The target is an HMA domain-containing protein from Chitinophagaceae, possibly a single domain of it, and the binder is a nanobody.

Target sequence: MPAKNVTLQFPNFTSMKRMVERCSLQVTSFDTMNYTISGNFTPDIMTMAINQLGAEVFAGQRAGVHFF

Starting nanobody: QVQLVESGGGSVQAGGSLRLSCAASGSISSINAMGWFRQAPGKEREGVAALLLIFGTTYYANSVKGRFTVSLDNAKNTVYLQMNSLKPEDTALYYCAAFAGSRLVIDSPSDYDYWGQGTQVTVSA

Computed backbone of the complex, before any changes:
Amino acid sequence: MPAKNVTLQFPNFTSMKRMVERCSLQVTSFDTMNYTISGNFTPDIMTMAINQLGAEVFAGQRAGVHFF
Amino acid sequence: QVQLVESGGGSVQAGGSLRLSCAASGSISSINAMGWFRQAPGKEREGVAALLLIFGTTYYANSVKGRFTVSLDNAKNTVYLQMNSLKPEDTALYYCAAFAGSRLVIDSPSDYDYWGQGTQVTVSA
């Protein structure tokens, strides 16, 4: 499957910048107050972000209502 | 207060090149991103390219990848859009925009805070 547009939330700005440095081609939106980045990330990139950068996946945030 | 002035537009034949300039002045230290947008007659303004200053990276619309390159000259506070292999479909009024906030959808015109007057690009078959 191709990459999906996903929102990742980072623990701090430093980890957020590190994500962009590693994956600079796939950002479609960002929020520096909440440390979020959205983009079309492959599963391998998402796994790296979660395991190495402390990211959390907010896939339900695109829809806003149905992750719970 | 930020002022943006585009220049470098003109008419070229398909396959040609143009370089657009966007000179920024005023309170520019707070600018976190600079974007290029375009609008053809009867169409909505669409994102073309952006420089994400806060991250040191770039963004390109799929329709221009490999043909257009955005760059920055810090000494002149000027962002450039190098447009190569131009097609008639690239004909539009091109705008420079700047973002000074915290949350940005990169190709959304409504998220940008400052706008230039635009420079016309016309590509003939």

Numbering is sequential along each chain, with no antibody scheme. The target's site has a helical part, including Phe13, Val20 and Ser24, and a stretch of strand and loop from Val27 to Met33. The nanobody's CDR2 covers the helical part, CDR3 pairs with the strand, and both touch target Phe30.

All structures here are computed rather than measured, as is every gain or loss of binding. Edits are always to the nanobody, and each mutant is built from and compared with the working design, the best so far, initially the starting nanobody.

Do Thr57 to Glu and Leu104 to Met together improve, impair or maintain binding?

Result: They likely impair it greatly. Thr57 rests against target Val20 and Ser24, while Leu104 lies on target Phe30 and shares a backbone hydrogen bond with it. A charge beside the valine or a more flexible chain on the ring could be costly, but the mutant cannot be placed reliably, so its contacts are unknown.

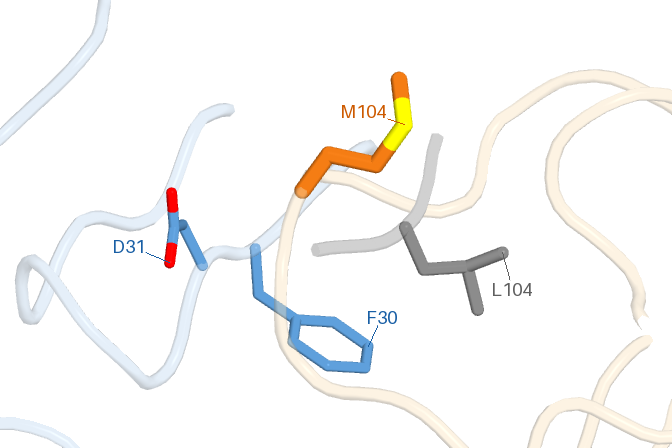
Leu104 to Met is overlaid on the working design's pose, with the old side chain gray, the new one orange, and target Phe30 and Asp31 blue. Dashes in these pictures mark polar contacts in a single prediction; only those that persist from model to model count as bonds in the text.

Is the mutant with Ser102 to Asp and Arg103 to Asn predicted to bind more strongly?

Result: No, it is predicted to bind far more weakly. Ser102 hydrogen-bonds to target Thr32, and Arg103 lies against target Asp31. No dependable complex emerges, perhaps because the edits remove a positive charge and add a negative one near that aspartate.

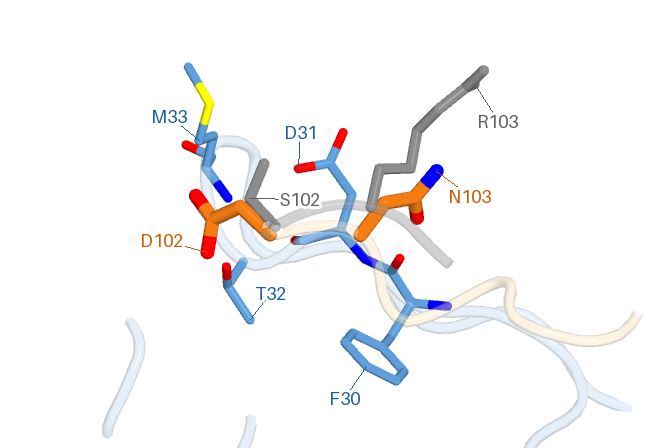
Ser102 to Asp and Arg103 to Asn are superimposed on the earlier pose beside target Phe30 through Met33.

Do Thr58 to Ala and Phe99 to Pro disrupt association with the target?

Result: Yes, predicted association is severely disrupted. Thr58 only grazes target Ser24, whereas Phe99 meets target Phe30. Proline removes an aromatic ring and constrains the backbone at the base of CDR3, a plausible cause, though the mutant's position is uncertain and neither edit is tested alone.

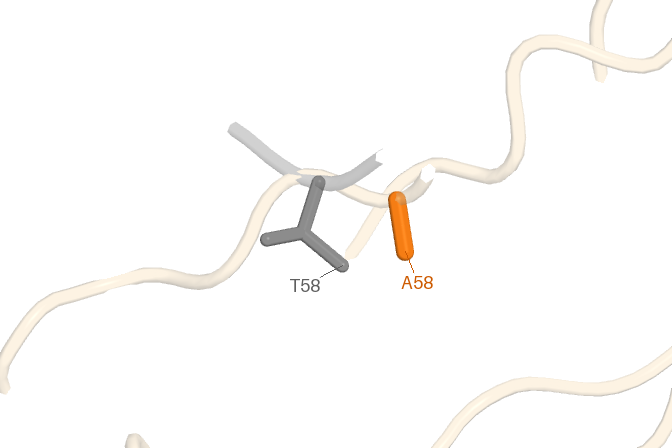
Thr58 to Ala is shown with no target residue near enough to draw.

Would you expect Thr57 to Val and Phe99 to His to improve, impair or maintain binding?

Result: They likely impair it by a wide margin. Val57 keeps the contacts with target Val20 and Ser24 and adds Glu21, but His99 loses hold of target Phe30. Nanobody Leu52 now meets that ring and Tyr59 hydrogen-bonds to the backbone of target Ser24, yet these gains apparently cannot replace the aromatic pairing.

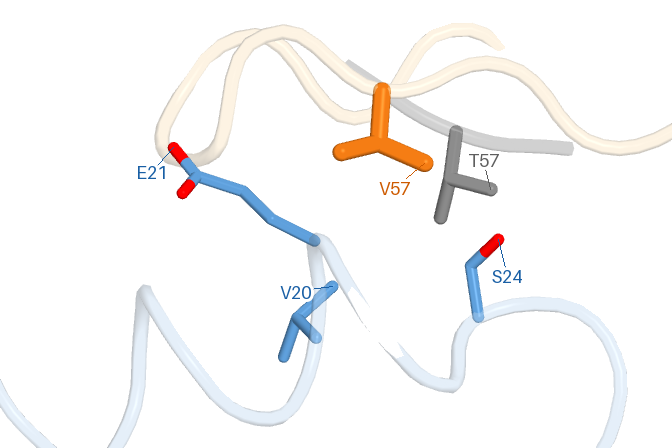
Thr57 to Val appears with target Val20, Glu21 and Ser24.

Are Phe55 to Tyr, Tyr59 to Lys, Arg103 to Leu and Val105 to Ile predicted to strengthen binding?

Result: No, computed binding is much weaker. Phe55 nestles among target Phe13, Met16, Lys17, Val20 and Phe30, a largely nonpolar patch where a hydroxyl may be hard to bury. The positive charge beside target Asp31 also disappears. Without a trustworthy pose, the four edits cannot be told apart.

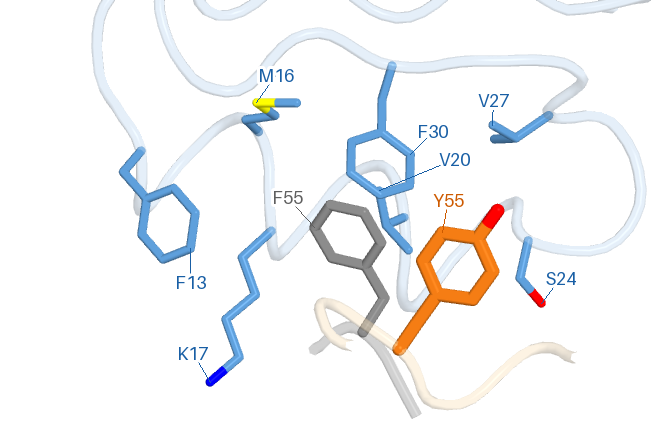
Phe55 to Tyr is shown among target residues including Phe13, Met16, Lys17, Val20 and Phe30.

Is association disrupted by Ile28 to Thr, Thr57 to Val, Phe99 to His and Val105 to Leu?

Result: Yes, modelled association suffers heavily. Nanobody position 28, in CDR1, has no stable contact before or after. Val57 still meets target Val20 and Ser24, and Leu105 still meets target Ser29. His99 again loses target Phe30 while Leu52 gains it, which adds to the suspicion that Phe99 matters without isolating it.

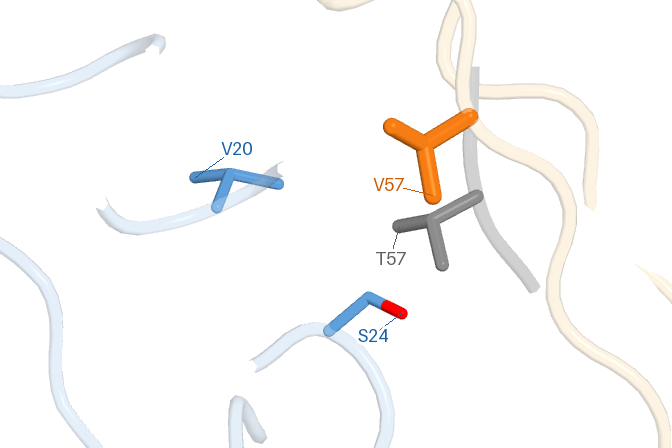
Thr57 to Val is seen beside target Val20 and Ser24.

Does binding improve, decline or hold with Phe55 to Trp, Ser102 to Tyr, Leu104 to Ile and Ile106 to Asp?

Result: It likely declines sharply. Ile106 lies against target Val27 and Thr28, where aspartate would replace a nonpolar contact with a charge, and tryptophan may crowd the patch that holds Phe55. Both ideas are conjecture, since the mutant has no well-defined binding position.

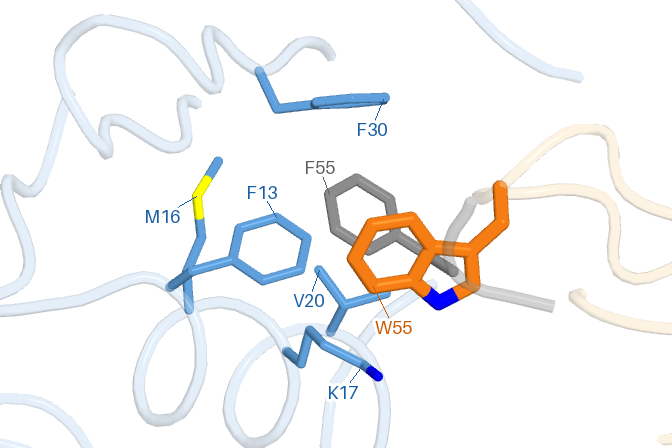
Phe55 to Trp is drawn with target Phe13, Met16, Lys17, Val20 and Phe30.

Should the mutant with Phe55 to Met, Thr57 to Ile, Ser102 to Asn and Leu104 to Val bind more strongly?

Result: No, it is expected to bind much more weakly. Phe55 and Leu104 both touch target Phe30, so removing one's ring and shortening the other could leave it poorly covered. The new arrangement is too uncertain to confirm this.

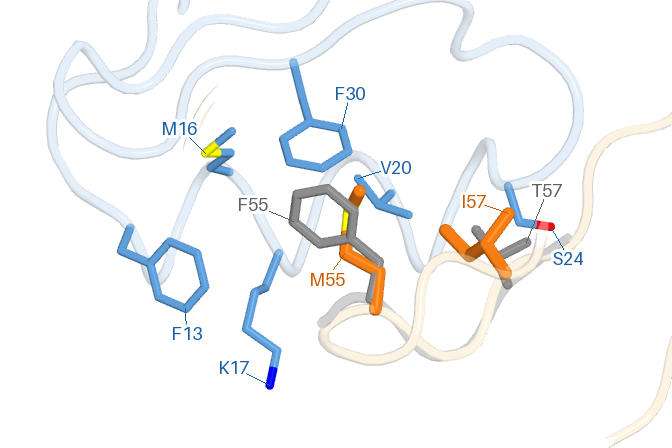
Phe55 to Met and Thr57 to Ile are laid onto the earlier pose near target Phe13, Val20, Ser24 and Phe30.

Do Phe55 to Ile, Phe99 to Ile, Ser102 to Gly and Leu104 to Ile disrupt association?

Result: Yes, severe disruption is predicted. Three side chains around target Phe30 change shape, glycine may loosen the loop at target Thr32, and no convincing pose remains. Since isoleucine is also nonpolar, greasiness alone may not satisfy this site.

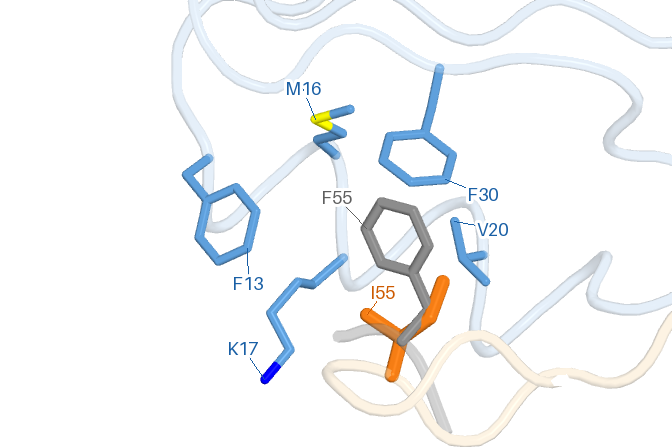
Phe55 to Ile is overlaid on the earlier pose among target Phe13, Met16, Lys17, Val20 and Phe30.

Will Ile54 to Val, Phe55 to Tyr, Leu104 to Gln and Ile106 to Asp raise, lower or maintain binding?

Result: They likely lower it drastically. The original residues cover nonpolar target side chains, including Phe13, Val27 and Phe30. Three replacements bring polar or charged groups, which may shed water without finding partners, although their contacts cannot be established.

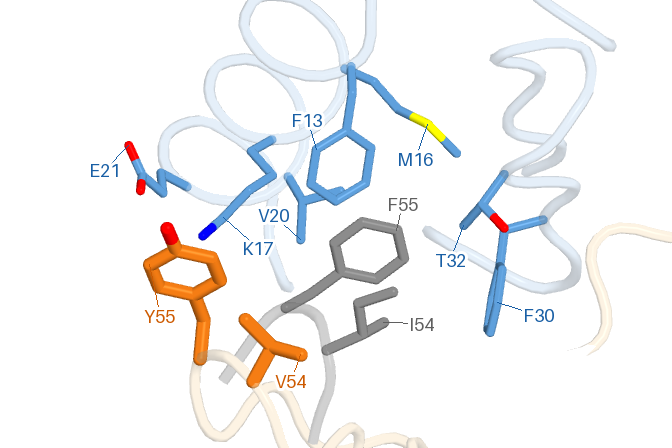
Phe55 to Tyr and Ile54 to Val are superimposed on the earlier pose near target Phe13, Met16, Val20 and Phe30.

Is stronger binding predicted for Arg103 to Lys with Ile106 to Tyr?

Result: No, the prediction is far weaker binding. Lysine preserves the charge near target Asp31, though not arginine's shape. Ile106 shares a backbone hydrogen bond with target Thr28, and a bulky ring might disturb that pairing. The mutant yields no reliable structure in which to check either idea.

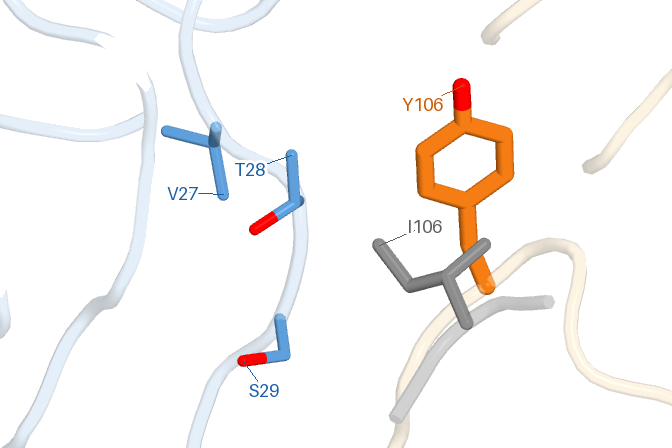
Ile106 to Tyr appears beside target Val27, Thr28 and Ser29.

Do Phe99 to Arg and Arg103 to Tyr interfere with association?

Result: Yes, computed association falls steeply. Target Phe30 loses an aromatic neighbour and target Asp31 a positive one. The mutant still offers a ring and a charge, so their placement probably matters, but how it would sit is unresolved.

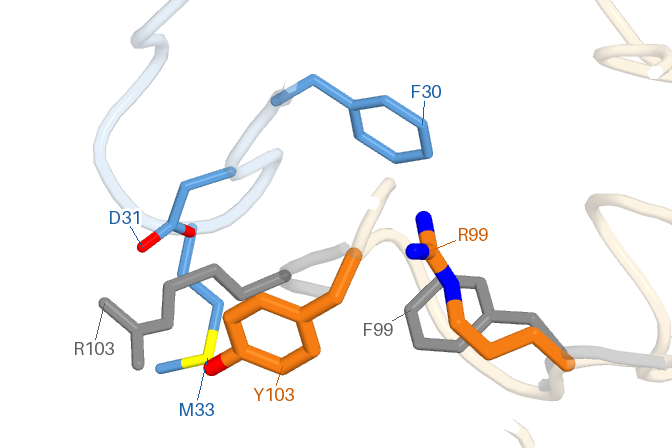
Arg103 to Tyr and Phe99 to Arg are laid onto the earlier pose with target Phe30, Asp31 and Met33.

Do Leu52 to Val, Thr57 to Gln, Ser102 to Tyr and Val105 to Asn improve, impair or maintain binding?

Result: They likely impair it. Val52 rests on target Phe30, which Leu52 only brushes. Tyr102 keeps the backbone bonds to target Thr32, and Asn105 adds a hydrogen bond to target Ser29. Gln57 leaves target Val20 and Ser24 to bond with the backbone of Leu25 and Val27. These contacts do not clearly explain the loss, and they show that extra hydrogen bonds need not make a better design.

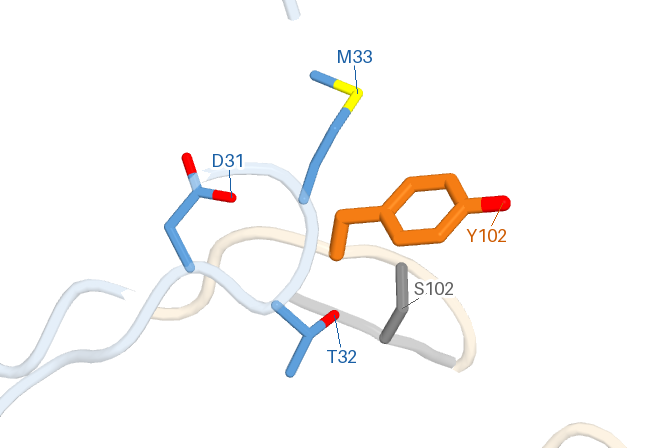
Ser102 to Tyr is shown with target Asp31, Thr32 and Met33.

Is the mutant with Val105 to Thr and Asp107 to Asn predicted to bind more strongly?

Result: Yes, predicted binding is stronger, and this mutant replaces the starting nanobody as the working design. Thr105 lies on target Ser29 just as valine does, keeping the branched shape while adding a hydroxyl that may suit a polar neighbour. Position 107 loses its charge but has no lasting target contact in either form. Elsewhere, nanobody Tyr59 and framework Lys65 gain contact with target Leu25. Neither edit can be credited alone.

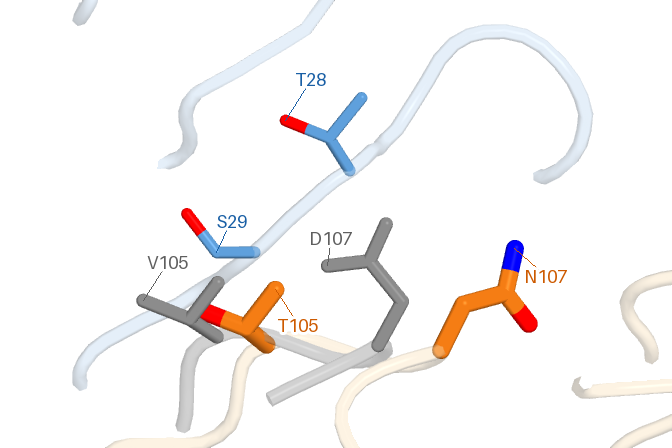
Val105 to Thr and Asp107 to Asn are drawn with target Thr28 and Ser29.

Do Arg103 to His and Thr105 to Ser disrupt association?

Result: Yes, association is predicted to weaken, so Arg103 and Thr105 stay. His103 still touches target Asp31 but would be mostly uncharged. Ser105, lacking threonine's methyl group, only skims target Thr28 and Ser29. Either reduced attraction or looser packing could be responsible.

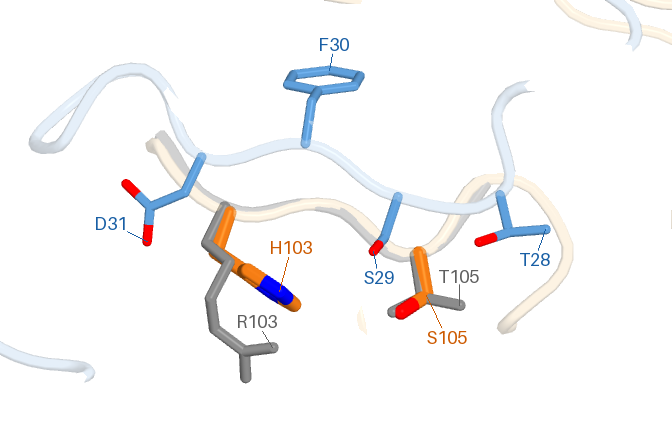
Arg103 to His and Thr105 to Ser appear along target Thr28 through Asp31.

Would Ile54 to Val, Thr57 to Val, Ala100 to Leu and Ser108 to Asn improve, impair or maintain binding?

Result: They likely improve it, and all four join the working design. Before the edits, Ile54 touches only target Phe13, and Thr57 meets target Val20 and Glu21. Afterwards, Val54 reaches both Phe13 and Phe30, Val57 meets Glu21 and Ser24, and nanobody Leu52 settles on Phe30. Positions 100 and 108 make no consistent contact either way. A closer CDR2 fit may explain the gain, though indirect CDR3 effects are possible. Both valines also occur in much poorer mutants, so an edit should not be dismissed because one combination fares badly.

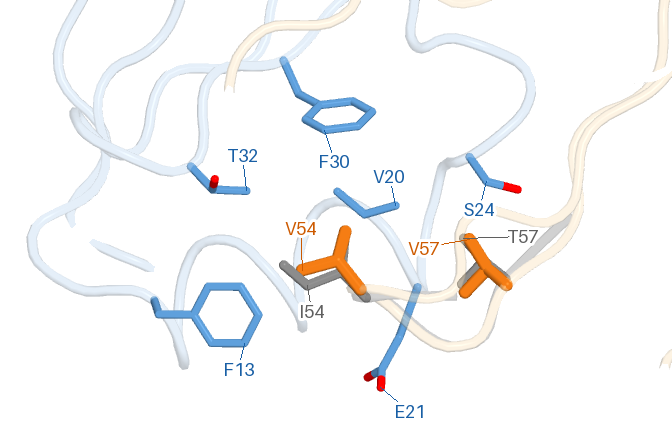
Ile54 to Val and Thr57 to Val are shown with target Phe13, Val20, Glu21, Ser24, Phe30 and Thr32.

Are Phe99 to Asn and Ile106 to Phe predicted to give stronger binding?

Result: No, modelled binding is far weaker, and neither edit is kept. In the working design, both residues touch target Phe30, and Ile106 also fits against target Val27 and Thr28. The mutant cannot be positioned with confidence, but losing the ring at 99 and adding one at 106 both echo earlier losses.

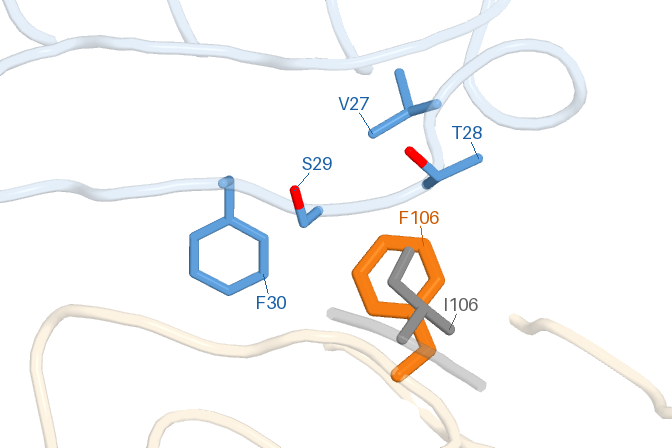
Ile106 to Phe is seen beside target Val27 through Phe30.

The best design overall carries Ile54 to Val, Thr57 to Val, Ala100 to Leu, Val105 to Thr, Asp107 to Asn and Ser108 to Asn. It is predicted to bind far better than the starting nanobody, and its interface is modelled with confidence.

Final nanobody: QVQLVESGGGSVQAGGSLRLSCAASGSISSINAMGWFRQAPGKEREGVAALLLVFGVTYYANSVKGRFTVSLDNAKNTVYLQMNSLKPEDTALYYCAAFLGSRLTINNPSDYDYWGQGTQVTVSA

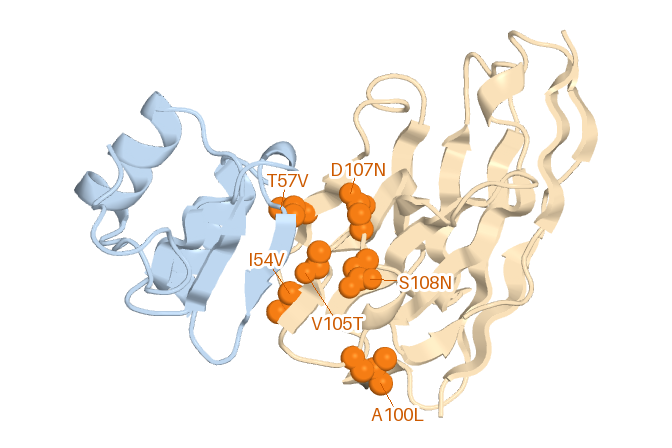
The whole final complex shows the target in pale blue and the nanobody in pale orange, with side chains that differ from the start as orange spheres.

The predictions favor a binder that surrounds target Phe30 with nonpolar side chains while pairing with the target's backbone. Nanobody Phe55 covers the helical patch, and Leu52, Val54, Phe99, Leu104 and Ile106 join it around Phe30. The backbones of Ser102, Leu104 and Ile106 bond to target Thr32, Phe30 and Thr28, respectively. Around this core, the favored design has arginine at 103 beside target Asp31, threonine at 105 against target Ser29, a compact valine at 57, and Tyr59 and Lys65 on target Leu25.

Because edits always come in groups, the cautions are inferences. The predictions favor keeping phenylalanine at 55 and 99 and leucine at 104, and avoiding charged or aromatic side chains at 106, loss of the arginine at 103, and negative charge near target Asp31.